# Fitting a nanobody to a regulator of ribonuclease activity B domain-containing protein

The starting design is a nanobody that lays its three binding loops across the strands of its target, a regulator of ribonuclease activity B domain-containing protein, and reaches the neighbouring helices. Every structure and outcome here is computed, so the effects are plausible predictions that no experiment has checked.

Target: MYKINAFIVIYLMFKSCFVTAQGGTIVDELIAENAEVVSRMVADGMNLSIPYEVEFIAVFPTEEAADQVAMLYVVDSKAGNKFKNIETRPGEEGEMELLLVKSMLVTAPGITEFEIQLIERAKMHGGYADGWGVLSE

Starting design: QVQLVESGGGLVQAGGSLRLSCAASGSISILARMGWYRQAPGKQRELVAAIRSRGHTYYADSVKGRFTLSRDNAKNTVYLQMNSLKPEDTAVYYCNVRFSREYWGQGTQVTVSS

Co-folded model of the target and the binder:
């Protein structure tokens, strides 16, 4: 049995995660994960033929990075792609979070399309998308 | 409403292991940051471990290498594997989900005897 240096193990695990985040495998995993979540919402009795306030989070290393991406969504909202809320806030570990709230139909393609854009915009500023959720009655 | 159902707490001897679970349930599916906090008597609540929706993790220095956090997004559940437990780990452990709002469980007691 061979033991490897803890830094090498951490580096390889991080590099593997990073490669997955950059490739088409991330999109495939995202579509599949979102479809499974949406199926669970239907199985739990949610009526997905009506729109909901859908909440998306992205995480950034700095306030400046989060604010730059937030401004892209502010511009979109003023141009007609409306958001109910666009907010930056500190995370618990020294990072910054961007919270986006948008009224939309909850479908796997629609959610995934929005997440892909958020992933791309966040990545340009050293950030990443950190999931979505729906608050319902 | 989001409800957090915690399980797995209890009494264990020092050096032992426990596995805590927290399931988020209700009329909502959240792919969000989930985590564990703990509060010992007379101390402030502290973040123990957190996991983001796509698996990024954080651990407090006091638990690194001993605790492992994982998640099952299909079940909206996180698991905290606690190994090599010490009396200093004795506390009420609270599950937390942070999204637009914060949701907290009722807490589960972990007691580590020497």
């Amino acid at each position: 049995m061979y033991k490897i240096n803890a830094f090498i193990v951490i580096y390889l695990m991080f590099k593997s995660c990073f490669v997955t985040a950059q490739g088409g495998t991330i999109v495939d995993e995202l579509i599949a994960e979102n479809a499974e979540v949406v199926s669970r919402m239907v199985a739990d009795g949610m009526n997905l033929s009506i729109p909901y306030e859908v909440e998306f989070i992205a995480v950034f290393p700095t306030e400046e990075a989060a604010d730059q991406v937030a401004m892209l969504y502010v511009v979109d909202s003023k141009a007609g792609n409306k958001f109910k809320n666009i907010e930056t806030r500190p995370g618990e570990e020294g990072e910054m979070e961007l919270l986006l709230v948008k009224s939309m139909l909850v479908t796997a393609p629609g959610i995934t399309e929005f997440e892909i854009q958020l992933i791309e915009r966040a990545k340009m500023h050293g950030g990443y998308a950190d999931g979505w959720g729906v608050l319902s009655e | 409403q989001v409800q957090l159902v915690e399980s797995g707490g209890g009494l264990v001897q020092a050096g032992g292991s426990l596995r805590l679970s927290c399931a988020a349930s209700g009329s909502i599916s959240i792919l969000a940051r989930m985590g564990w906090y703990r509060q010992a008597p007379g101390k402030q609540r502290e973040l123990v471990a957190a996991i983001r929706s796509r698996g990024h993790t954080y651990y407090a220095d006091s638990v690194k290498g001993r605790f492992t956090l994982s998640r099952d997004n299909a079940k909206n559940t996180v698991y905290l594997q606690m190994n090599s437990l010490k009396p200093e780990d004795t506390a009420v452990y609270y599950c937390n989900v942070r999204f637009s709002r914060e949701y907290w469980g009722q807490g589960t007691q972990v007691t580590v005897s020497s």

Numbering runs sequentially along each chain rather than by an antibody scheme. CDR1 lies between the target helix carrying E33, V37 and M41 and the target's tail, W132 to E137. CDR2 places R52 among the target's acidic E93, E95, E97 and D130, while CDR3 rests F99 against target I57 and W132.

Each candidate mutates the template, meaning the best design so far. All mutations are in the nanobody, and target residues are labelled as such.

## CDR1 and its CDR2 neighbours

Q: In CDR1, I28 leans on target L135. What does I28F do?

A: Predicted binding is about the same, and the starting design remains the template. F28 trades that contact for target M46 and S136, so the larger ring may simply exchange one patch of surface for another.

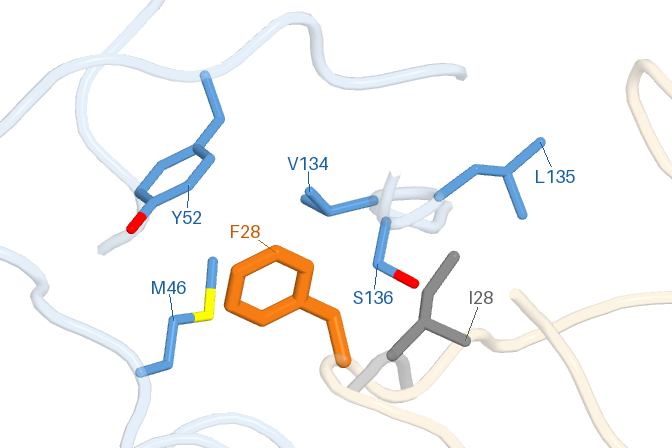
I28F near target M46, L135 and S136, with the old side chain gray, the new one orange and target residues blue. The close-ups each come from a single predicted structure, whose polar contacts are dashed; only those that persist from model to model count as bonds in the text.

Q: S27 hydrogen-bonds to target S136 and E137, and R52 forms salt bridges across the acidic cluster. How does S27M+R52Y fare?

A: It is a poorer predicted binder and is dropped. M27 keeps only a backbone hydrogen bond to target S136. Y52 hydrogen-bonds to target E95 and touches target D130, but a neutral ring cannot form salt bridges. Lost charge is a likely cause, though either mutation could contribute.

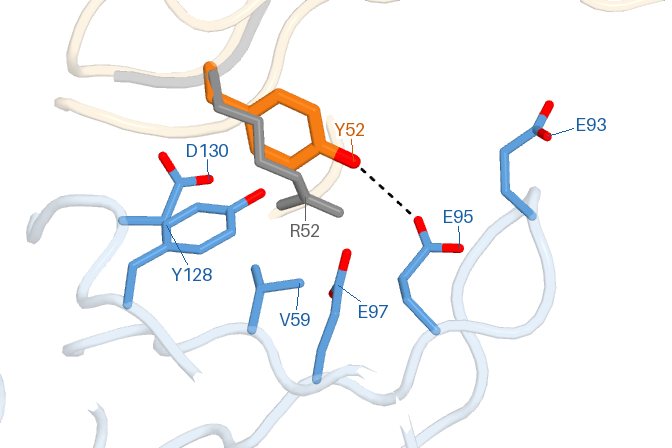
R52Y among target E93, E95, E97 and D130.

Q: A50 in CDR2 only grazes target E93, while I28 touches target L135. What about I28F+A50S?

A: This candidate is a comparable predicted binder, so the template stands. Here F28 stays against target L135, S50 finds no lasting partner, and R52 loses its salt bridge to target E93. The added hydroxyl seems to offer little.

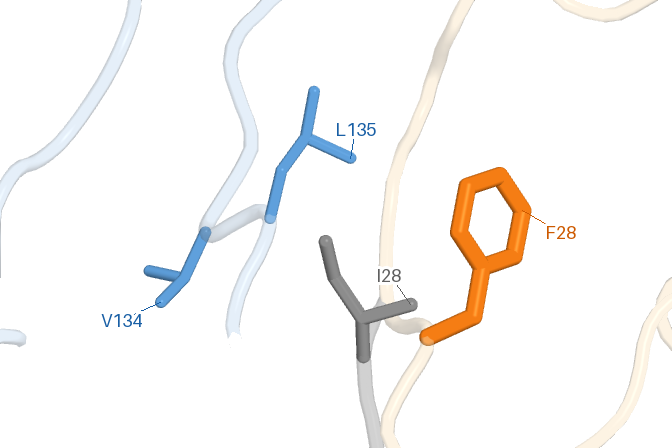
I28F beside target V134 and L135.

Q: S29 in CDR1 rests against target M41. What happens when S29G removes its side chain?

A: The result is a better predicted binder and becomes the template. G29 makes a backbone-to-backbone hydrogen bond with target V134, while I30 meets target L135 and R101 meets target E137. Glycine's flexibility probably lets the loop settle along the tail.

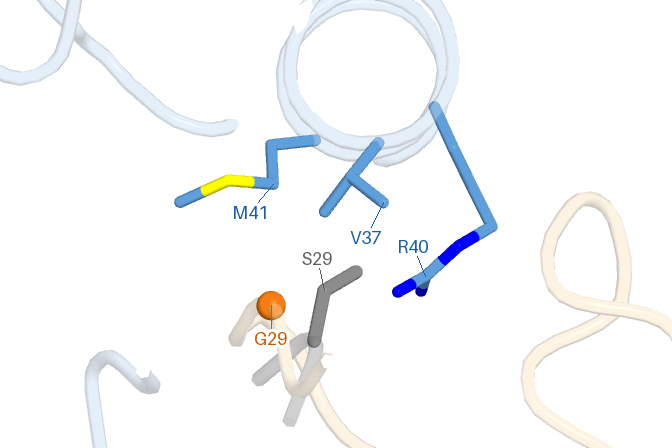
S29G with target V37, R40 and M41.

## CDR1 and CDR3 around the target's strands

Q: I30 now touches target L135, and S100 in CDR3 hydrogen-bonds to target E55. What comes of I30F+S100K?

A: The pair makes a poorer predicted binder and is not kept. F30 moves onto target V37 and W132, and K100 forms a salt bridge with target E55, but R98 loses its own with target E97. The new contacts may not repay that disturbance, and the blame cannot be divided.

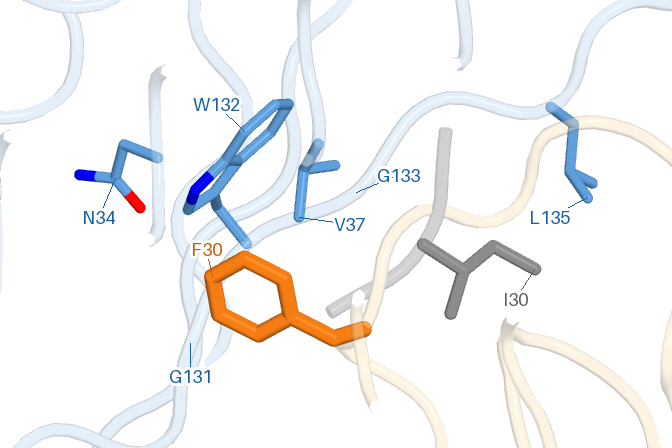
I30F near target V37, W132 and L135.

Q: L31 lies against target W132 and bonds to its backbone. R98 touches target R89, hydrogen-bonds to target P90 and pairs with target E97. How does L31Q+R98P compare?

A: It is a far poorer predicted binder, and the template stays. Q31 retains the backbone bond but loses the packing, and P98 offers only a backbone bond to target R89. Lost hydrophobic contact, lost charge and proline's rigidity could all play a part.

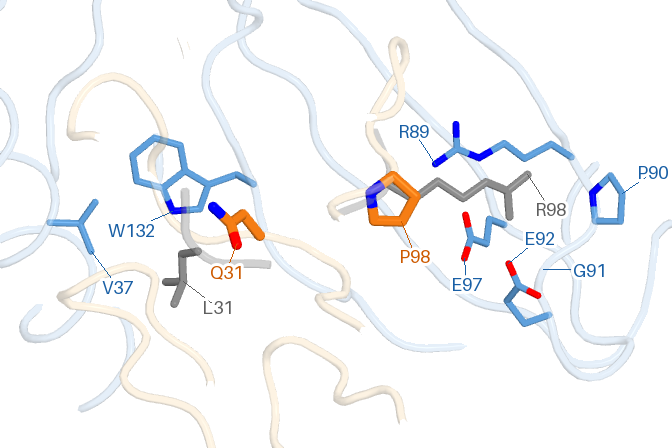
L31Q+R98P with target R89, P90, E97 and W132.

Q: R33 in CDR1 touches target E92 and forms a salt bridge with target E93. What does R33N change?

A: Asparagine gives a poorer predicted binder, so arginine stays. N33 merely brushes target E97, and CDR1 rearranges, losing the backbone bonds made by G29 and L31. This acidic target loop probably favors a long, positive side chain.

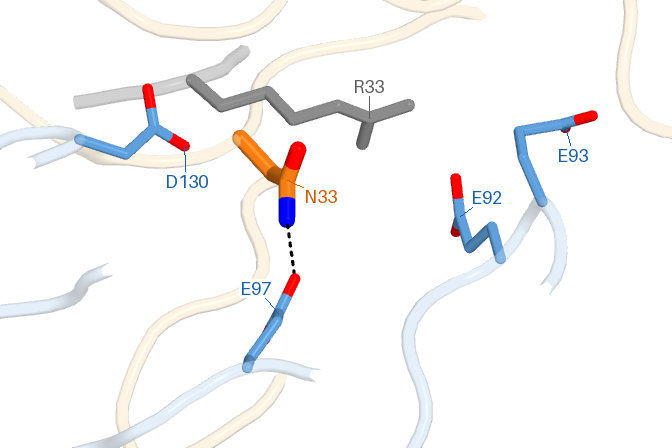
R33N near target E92, E93 and E97.

Q: S27 now only skims target M46, while S100 hydrogen-bonds to target E55. What follows from S27N+S100D?

A: A poorer predicted binder results, and both mutations are discarded. N27 has no steady contact. D100 loses the bonds to target E55 and sits near the likewise negative target E137, while G29 and L31 lose their backbone bonds. Repulsion is a plausible cause, although S100D is not tested alone.

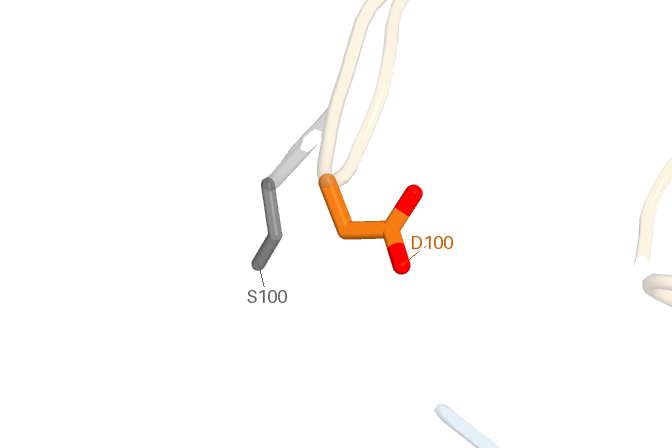
S100D, with the old binder laid onto the new pose and no target residue close enough to draw.

Q: I28 lies against target V134 and L135, and S100 faces target E55. Where does I28V+S100R land?

A: It is level with the template in predicted binding and is not adopted. R100 forms a salt bridge with target E55 and touches target L135, whereas V28 makes only faint contact and CDR1's backbone bonds shift. Gains and losses may cancel.

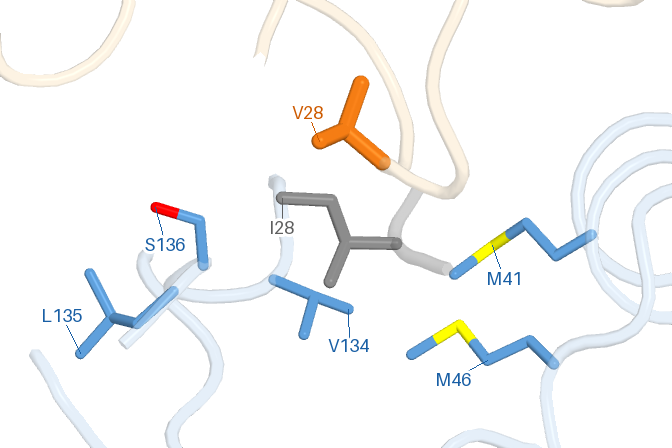
I28V with target M41, V134 and L135.

## Along the target's C-terminal stretch

Q: S53 in CDR2 hydrogen-bonds to target D130 through both backbone and side chain. Does S53T make a difference?

A: Hardly any is predicted, and serine stays. T53 keeps those bonds and also touches target G131, while R101 leaves target E137. The shared hydroxyl likely does the same job in both residues.

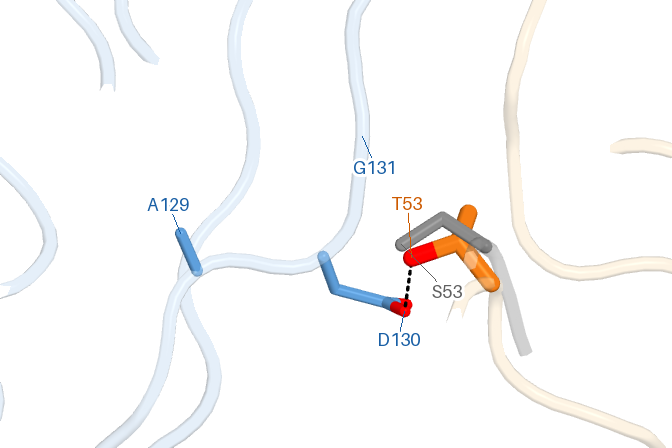
S53T beside target A129, D130 and G131.

Q: G29 bonds to the backbone of target V134. What is the effect of G29L?

A: Leucine makes a poorer predicted binder, so glycine is retained. The backbone bond disappears, L29 scarcely reaches target V134, and I30 comes off target L135. With both serine and leucine trailing glycine, a side chain here seems to hinder the loop's fit.

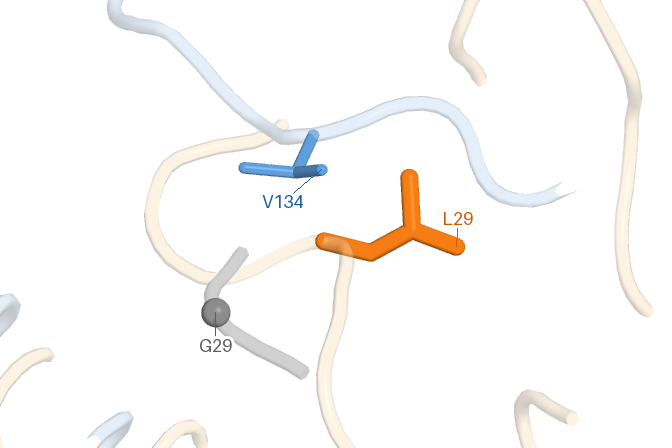
G29L beside target V134, with the old binder laid onto the new pose.

Q: L31 sits against target W132, and its neighbour A32 lightly touches target D130 and W132. How does L31R+A32F perform?

A: This candidate is a better predicted binder and takes over as template. R31 forms salt bridges with target E29 and E33 and a backbone bond with target G131, while F32 makes little contact. S27 replaces G29 in bonding to target V134. Matching the helix's negative charge is an appealing explanation, but F32 might also shape the loop, so the credit belongs to the pair.

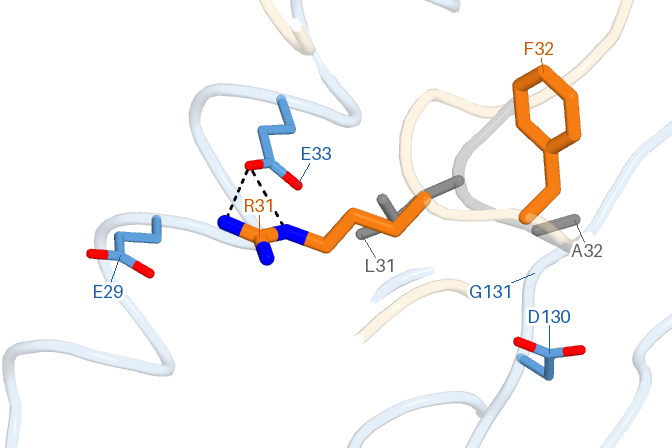
L31R+A32F with target E29, E33, D130 and G131, the old binder laid onto the new pose.

Q: F99 in CDR3 nestles among target E55, I57, G131, W132 and L135. What does F99V do?

A: It yields a far poorer predicted binder and is set aside. V99 keeps a backbone bond to target R89, but of that packing only the contact with target L135 survives. Valine is hydrophobic too, yet apparently too small to cover the surface that the ring spans.

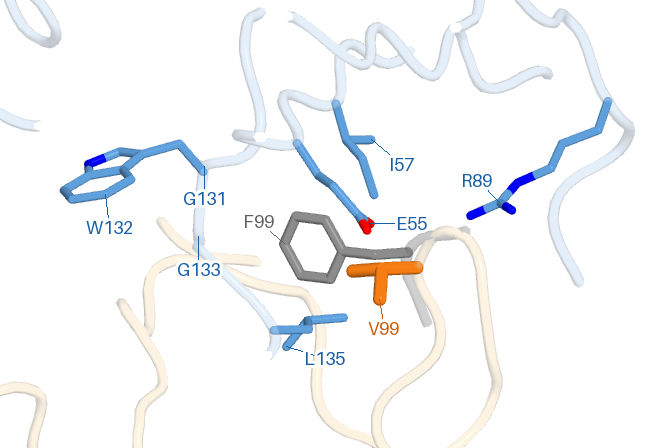
F99V among target E55, I57, R89, W132 and L135.

## The helix face and the acidic cluster

Q: In the current template, I30 lies on target E33 and V37. How does I30V compare?

A: Predicted binding scarcely moves, and the template is unchanged. V30 keeps the contact with target E33 but loses target V37, suggesting that isoleucine's extra carbon contributes little.

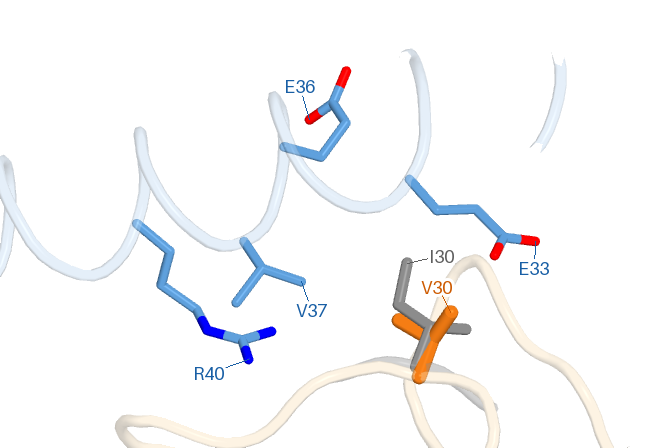
I30V near target E33 and V37.

Q: I30D puts a negative charge in place of that same isoleucine, beside target E33 and V37. What happens?

A: The candidate is a better predicted binder and becomes the template. D30 touches target V37 and W132 and bonds backbone to backbone with the latter. I28 takes over the backbone bond to target V134, as S27 shifts to target R40 and D44. This rearrangement may outweigh repulsion from target E33, though the contacts do not explain why aspartate brings it about.

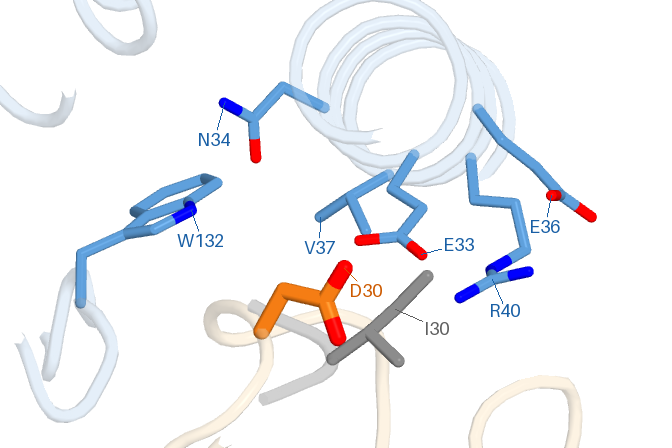
I30D with target E33, V37, R40 and W132.

Q: R52 pairs with target E93, E95, E97 and D130 and lies against target V59 and Y128, while S100 hydrogen-bonds to target E55. What does R52Q+S100T give?

A: It gives a far poorer predicted binder, and the template holds. No reliable binding arrangement emerges, so new contacts cannot be described. Removing the positive charge from the acidic cluster is the likelier cause, consistent with the candidate containing R52Y, but neither mutation is isolated.

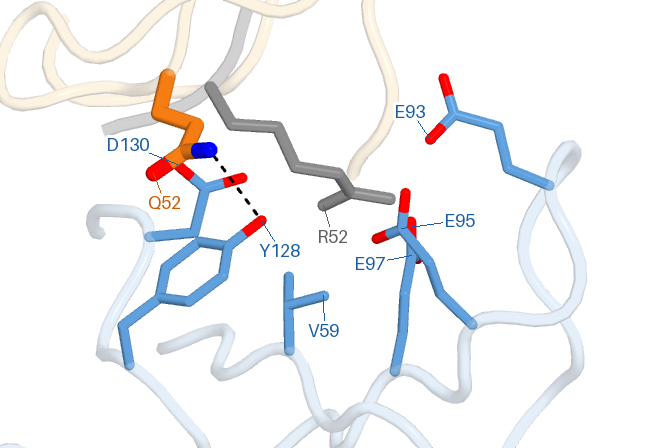
R52Q with target V59, E93, E95, E97, Y128 and D130.

## What this target wants from a binder

The best design carries S29G+I30D+L31R+A32F, all in CDR1. It is a far better predicted binder than the start, with a confidently modelled interface.

Final design: QVQLVESGGGLVQAGGSLRLSCAASGSIGDRFRMGWYRQAPGKQRELVAAIRSRGHTYYADSVKGRFTLSRDNAKNTVYLQMNSLKPEDTAVYYCNVRFSREYWGQGTQVTVSS

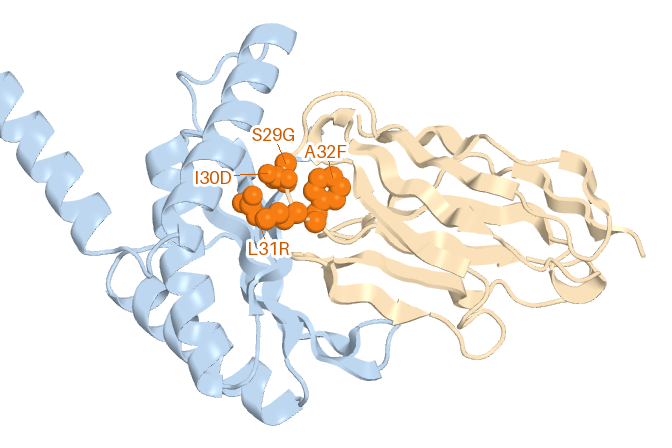
The whole final complex, with the target pale blue, the binder pale orange and side chains that differ from the start as orange spheres.

The predictions favor long, positive side chains facing the target's acidic patches: R52 in the cluster around target E97 and D130, R33 at target E92 and E93, and R31, introduced together with F32, at target E33 and E115. They also favor a large aromatic residue at position 99, against target I57 and W132.

In CDR1, backbone fit appears to matter alongside charge. The preferred loop has glycine at 29 and aspartate at 30, with backbone bonds to target W132 and V134. Position 28 tolerates several hydrophobic residues, and position 53 accepts serine or threonine.

The predictions argue against shrinking F99, neutralizing R33 or adding bulk at 29. Less certainly, because the evidence comes from paired mutations, they also disfavor a neutral residue at 52, proline at 98 and an acid at 100.